# Reshaping a minibinder against a Flexistipes polymerase beta domain

The surface covered by this binder was a largely hydrophobic stretch of helix and loop, bordered by a strand and several acidic side chains. It belonged to the DNA polymerase beta domain protein region from Flexistipes, and the binder was a helical minibinder of 91 residues.

Target sequence: MPAAKNELTKEQILQYLREHKKELYEKYGVRKIGLFGSYARGNKSENSDIDLLLELEKPLGFAFVDLCDYLEKILNHNVDVLTPPMLQHNPELWEDVQEDIVNV

Starting binder: SFKELYLELYVYYMADNFSIEEIKKELIEALEEFEEDDEDVKEAKKLIKEENDEDVLKELMREIMINKRGKRKDTKKLIKKLLKILKKNKQ

In silico complex, binder last:
């Protein structure tokens, strides 16, 4: 069985994502991956979702959900995903994300 | 729970980056996983093809996203919600 959610560290998240980067690109067109939020800052709680910023080669439609499910599988944690176009009308949120971002 | 803000941002993103016809195609494809013979599923697909109100389509997208991300798989409840949304302004 996978380890409990509380055992996942920032560095482990980054390593798992790096190991799957080629597959994420090939299956879902993910070009860039960033970690932000509580896990990037190191102040996660046991119920925190992992916050990811993904640059996609093409819009995904509902396949975006499949991408999120895949990420949750490889990280064994809930994820929340943003893409840069989702933030085009939210410059304050964009800046907040960028302040925390850790590139994979 | 899935952040409500991220859900809304993604729904608006789809509405901005897909034509109405592309949104309908995505909605219908999302229902292909359901029982083909279900009368409510057949009716929902038919009404989606006829729908042109962007706000209605966004609401449908929102419900499908919630269902897919909520880890609960209650397809009958989802279809009933979609039909309610689709029929809300027909009278």
């Amino acid at each position: 069985m996978p380890a409990a959610k509380n055992e996942l560290t920032k560095e482990q998240i980054l390593q798992y994502l790096r190991e799957h980067k080629k597959e994420l690109y090939e299956k879902y067109g993910v070009r860039k991956i960033g970690l932000f939020g509580s896990y990037a800052r190191g102040n996660k709680s046991e119920n925190s979702d992992i916050d990811l910023l993904l640059e996609l080669e093409k819009p995904l439609g509902f396949a975006f959900v499949d991408l999120c499910d895949y990420l949750e599988k490889i990280l064994n944690h809930n994820v929340d995903v943003l893409t840069p176009p989702m933030l085009q009308h939210n410059p304050e949120l964009w800046e907040d994300v960028q302040e925390d971002i850790v590139n994979v | 729970s899935f952040k409500e803000l991220y859900l809304e941002l993604y729904v608006y993103y789809m509405a901005d980056n897909f034509s109405i016809e592309e949104i309908k195609k995505e909605l219908i494809e999302a229902l292909e996983e359901f029982e083909e013979d279900d009368e409510d599923v057949k009716e929902a697909k038919k009404l989606i093809k006829e729908e042109n109100d962007e706000d209605v389509l966004k609401e449908l997208m929102r419900e499908i996203m919630i269902n897919k991300r909520g880890k609960r798989k209650d397809t009958k409840k989802l279809i009933k919600k979609l039909l309610k949304i689709l029929k809300k302004n027909k009278q």

At the start, binder helix 1 lay across target P59, G61, F64 and M86, while helices 2 and 4 surrounded target F62. Binder K3 and R69 reached the acidic border. Every structure and outcome here came from computational prediction, and none from experiment. Each trial made substitutions in the incumbent, the best design so far, and was compared with it.

## 1. S1Q and K68A

With S1Q and K68A together, the design ranked about level with the incumbent. Binder Q1 only brushed target D49, N78 and D80, and A68 still met target V65, as the lysine had. The long, charged side chain at 68 seemed dispensable in this pairing, but neither substitution was kept.

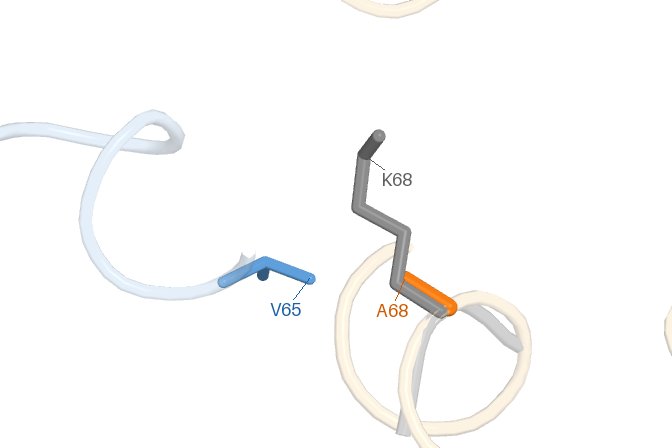
K68A beside target V65, with the old side chain in gray, the new one in orange and target residues in blue. These views use one predicted model apiece and draw its polar contacts as dashes; only those that persist from model to model count as bonds in the text.

## 2. Y10F

Y10F left the modelled interaction essentially unchanged. Removing the hydroxyl cost a hydrogen bond to the backbone of target G61, but the ring stayed against target G61, F64 and M86 and also reached F62. New hydrogen bonds elsewhere may have offset the loss, or the ring may have mattered more than its hydroxyl. The incumbent kept Y10.

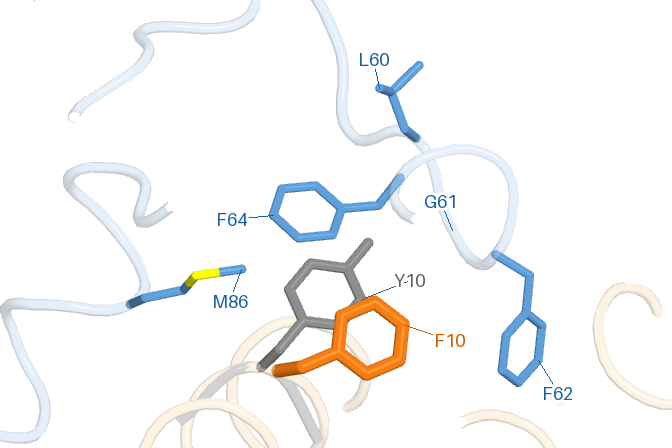
Y10F with target L60, G61, F62, F64 and M86.

## 3. D16E and F18H

Combining D16E with F18H made the modelled interface deteriorate sharply. Binder E16 formed a hydrogen bond to target Q88, but H18 retained only target P59, where phenylalanine had also covered G61. Binder M14 and E26 each lost a contact with target F62. A smaller, more polar ring may have loosened the fit around this loop, although the two substitutions were not separated.

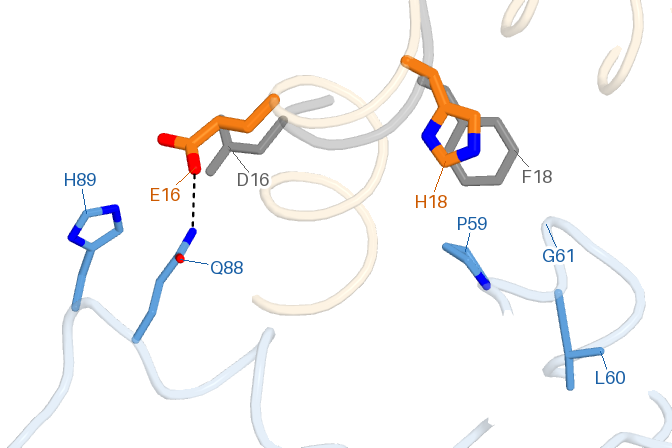
F18H and D16E with target P59, L60, G61, Q88 and H89.

## 4. R69L

R69L ranked far lower. The binder's arginine had lain along target V65 and C68, formed salt bridges with E72 and D80, and hydrogen-bonded to the V79 backbone. Leucine merely grazed V65. It probably lacked both the reach and the charged tip that this acidic border favored.

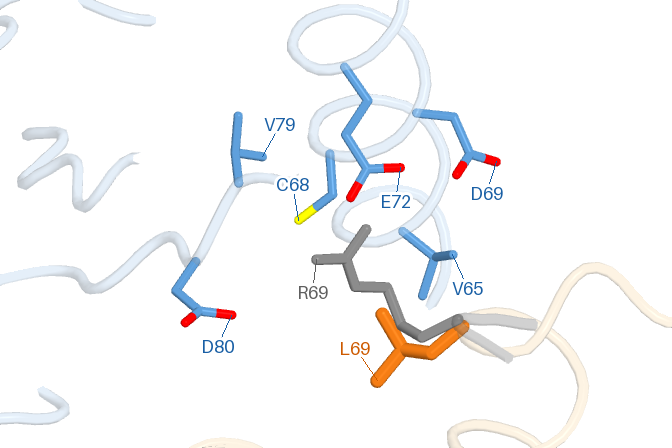
R69L with target V65, C68, D69, E72, V79 and D80.

## 5. E26D

The modelled interaction got weaker with E26D. Aspartate still touched target F62, but lost glutamate's hydrogen bond to that residue's backbone and its contact with target G61. Since the charge was the same, the likely cause was a side chain one methylene too short.

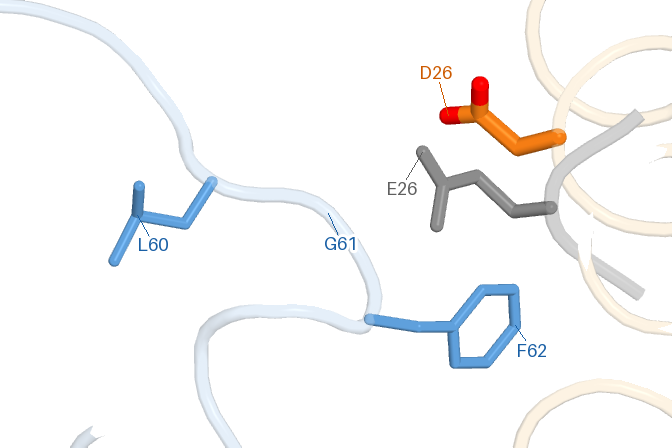
E26D with target L60, G61 and F62.

## 6. S1R and Y13W

S1R with Y13W ranked lower than the incumbent. Binder R1 gained a salt bridge to target E72, and W13 added target L56 and T83 to the tyrosine's contacts with P59, P85 and M86. Meanwhile, binder R69 lost touch with target C68 and the V79 backbone. The new contacts may have come at the expense of better ones.

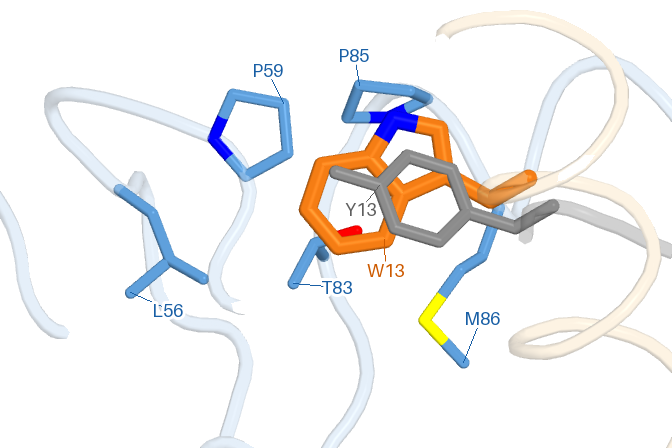
Y13W with target L56, P59, T83, P85 and M86.

## 7. Y13W and I64F

Pairing Y13W with I64F weakened the modelled interaction. Binder W13 again reached target L56, and binder F64 met target F62 as isoleucine had, so the contacts did not explain the decline. Tryptophan had now appeared in two lower-ranked designs, which suggested that bulk at 13 was unhelpful without isolating it as the cause.

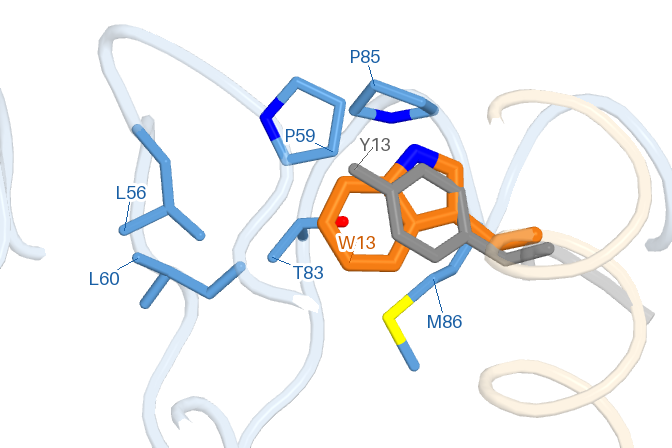
Y13W with target L56, P59, L60, T83, P85 and M86.

## 8. M61R and I64V

The modelled interface deteriorated under M61R and I64V. Both binder positions still touched target F62, but binder Y10 traded its hydrogen bond to target G61 for one to the L60 backbone. Placing a charge beside the target's aromatic ring while shrinking a hydrophobic neighbor plausibly made a poorer pocket, and either could have been responsible.

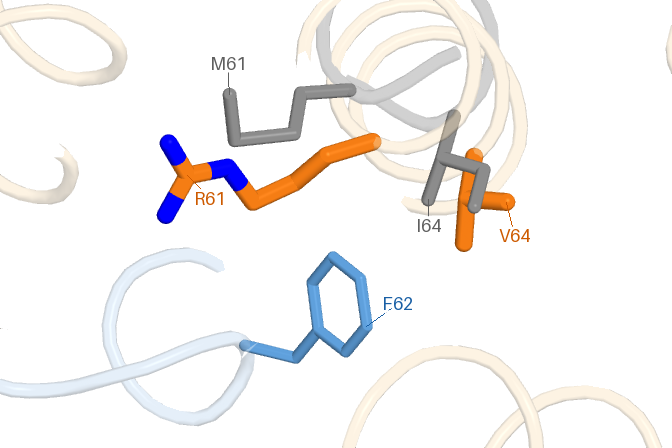
M61R and I64V beside target F62.

## 9. K3R

K3R made no appreciable difference to the ranking. Lysine had formed a salt bridge with target D51 and rested against D80. Arginine instead paired with target E72 and D80 and hydrogen-bonded to the V79 backbone. This looked like an even exchange of polar partners, and the starting design remained the incumbent.

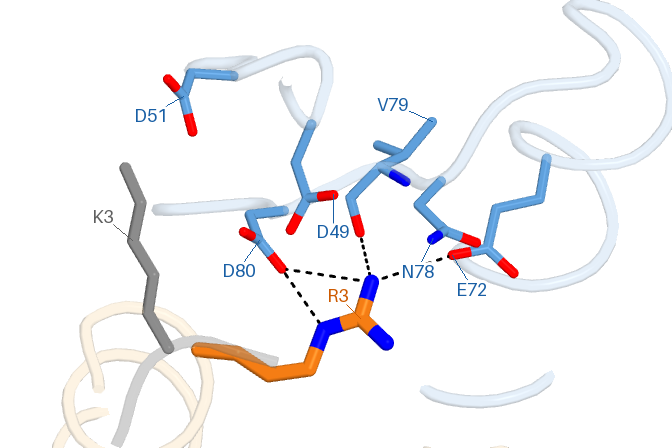
K3R with target D49, D51, E72, N78, V79 and D80.

## 10. F18H and E26Q

Together, F18H and E26Q lowered the ranking. Binder H18 made no lasting contact with the target, while Q26 touched target F62 but lost G61 and the backbone hydrogen bond. Glutamine matches glutamate in length, so the carboxylate may have mattered too, although the accompanying histidine left that uncertain.

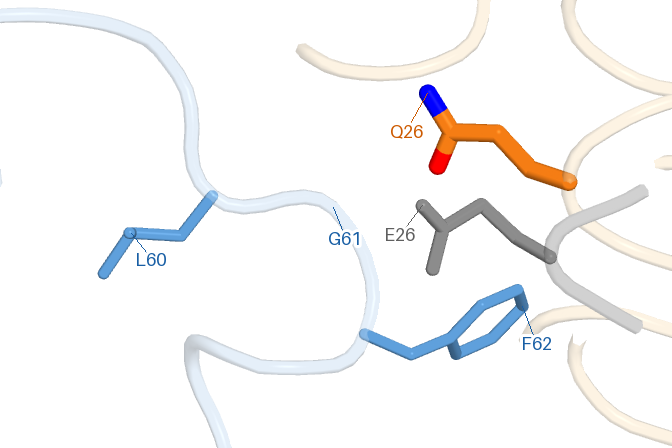
E26Q with target L60, G61 and F62.

## 11. E33R and K68L

With E33R and K68L, the modelled interaction got stronger. Binder E33 had made no persistent target contact, whereas R33 formed a salt bridge with target D66 and a hydrogen bond to the F62 backbone. Binder L68 kept the contact with target V65, now through a wholly nonpolar side chain. The charge reversal offered the more visible explanation, but neither substitution was tested alone. Both entered the new incumbent.

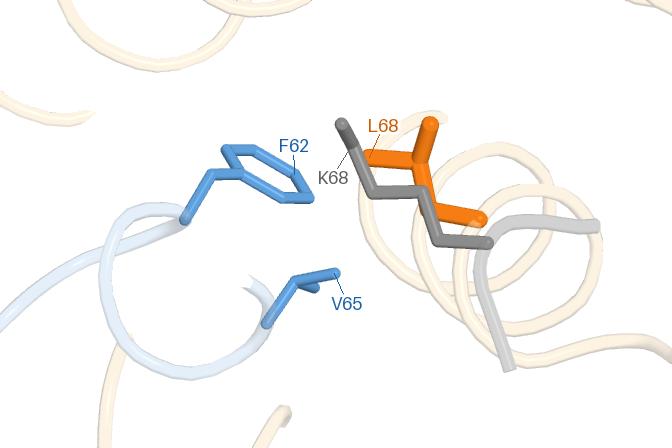
K68L with target F62 and V65.

## 12. K3R

Tried on the new incumbent, K3R ranked higher and was carried forward. In this background, binder K3 had only skimmed target D49, E72, V79 and D80. Arginine again made salt bridges to E72 and D80 and a hydrogen bond to the V79 backbone. Unlike in trial 9, there was no D51 salt bridge to give up, which may explain why the same substitution now helped.

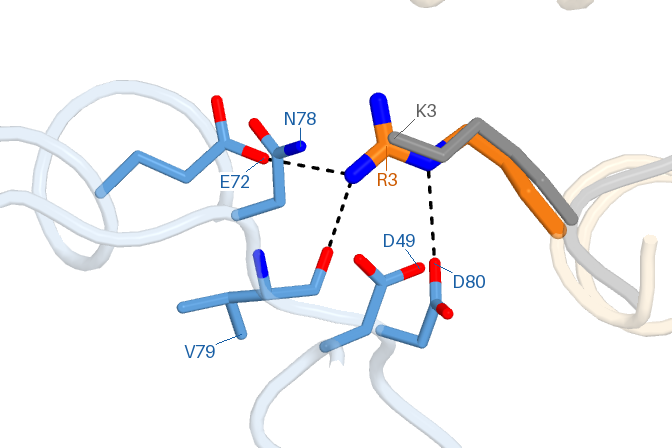
K3R with target D49, E72, N78, V79 and D80.

## 13. M61I

M61I made the modelled interaction weaker. Isoleucine still met target F62, but binder R3 lost its bonds to target E72 and V79, and binder R69 slipped off target V65. Methionine's flexible, unbranched chain may have fitted the ring in a way that kept the rest of the binder seated.

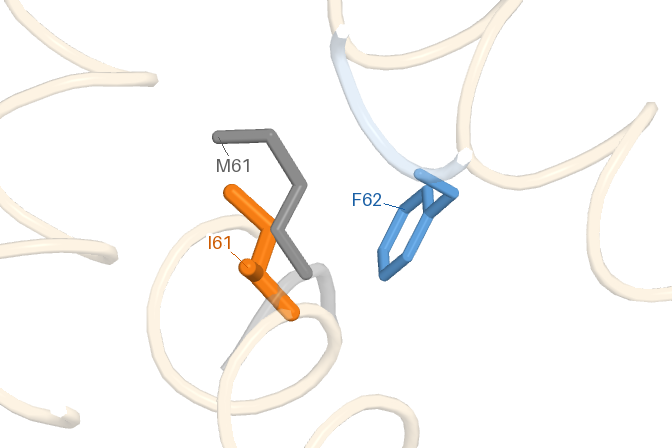
M61I beside target F62.

## 14. L7R

The design carrying L7R ranked lower. Leucine had only grazed target F64, and arginine found no stable partner on the target. So small a change in contacts explained little, though a charge may have been unwelcome at this hydrophobic margin.

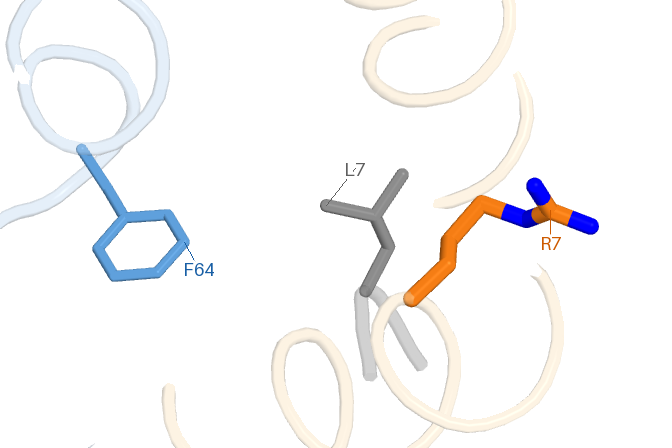
L7R near target F64.

## 15. Y13A

Y13A improved the modelled interface and joined the incumbent. Alanine gave up target P59 but kept P85 and M86. Elsewhere, binder L9 gained target H89 and N90, and binder Y10 settled against target G61. Removing the ring may have let helix 1 sit more snugly, a reading consistent with both tryptophan trials.

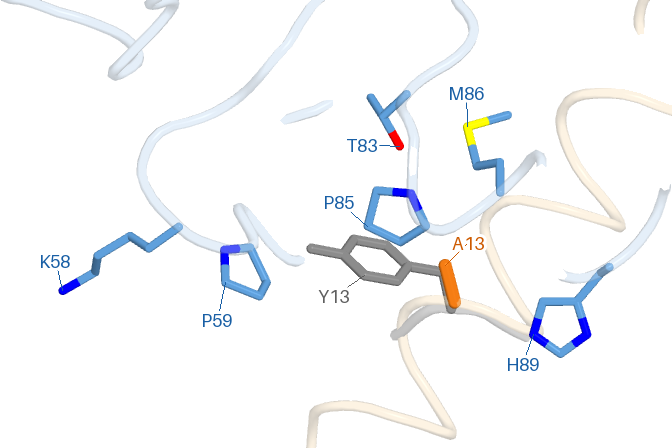
Y13A with target K58, P59, T83, P85, M86 and H89.

## 16. R69W

Introducing R69W lowered the ranking. Tryptophan lay against target F64 but gave up arginine's salt bridges, here with target D69 and E72, along with the V79 hydrogen bond and the contacts with V65 and C68. As with leucine, hydrophobic surface apparently could not replace that polar network.

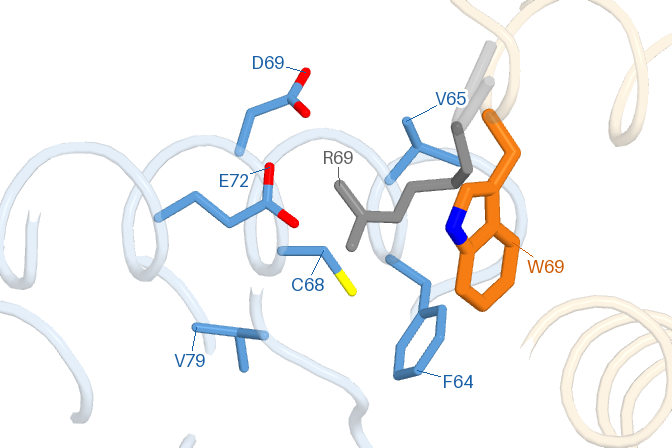
R69W with target F64, V65, C68, D69, E72 and V79.

## 17. N17E

After N17E, the modelled interaction was much as before. Glutamate rested against target P59 just as asparagine had, and its charge found no partner. The incumbent retained N17.

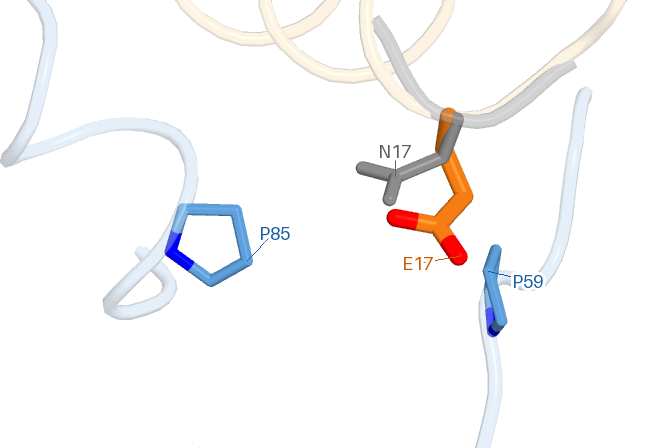
N17E with target P59 and P85.

## What this target favored

The best design was the incumbent from trial 15, carrying K3R, Y13A, E33R and K68L. It ranked far higher than the start, and its interface was predicted with confidence.

Final binder: SFRELYLELYVYAMADNFSIEEIKKELIEALERFEEDDEDVKEAKKLIKEENDEDVLKELMREIMINLRGKRKDTKKLIKKLLKILKKNKQ

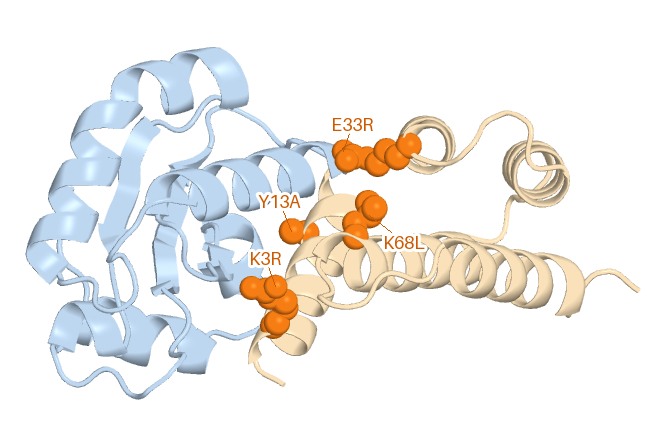
The final complex, with the target in pale blue, the binder in pale orange and side chains that differ from the start as orange spheres.

The predictions favored a mostly hydrophobic pocket around target F62, built from binder M14, L27, A30, M61 and I64, with M65 and L68 covering target V65. Binder E26 and R33 added hydrogen bonds to the F62 backbone, and R33 also paired with target D66. At the acidic border, arginines at binder positions 3 and 69 were preferred, between them reaching target D69, E72, D80 and the V79 backbone, although the benefit of R3 depended on the background.

Along helix 1, the models favored a small residue at binder position 13, facing target P85 and M86, and accepted either tyrosine or phenylalanine at 10. Binder Y6 and L9 supplied further nonpolar contact, though neither was varied, and F18 covered target P59 and G61.

The predictions argued against hydrophobic replacements for binder R69, a shorter acid at 26, isoleucine at 61 and arginine at 7. Histidine at 18, tryptophan at 13, glutamine at 26 and arginine at 61 also looked unpromising, but each was seen only alongside another substitution.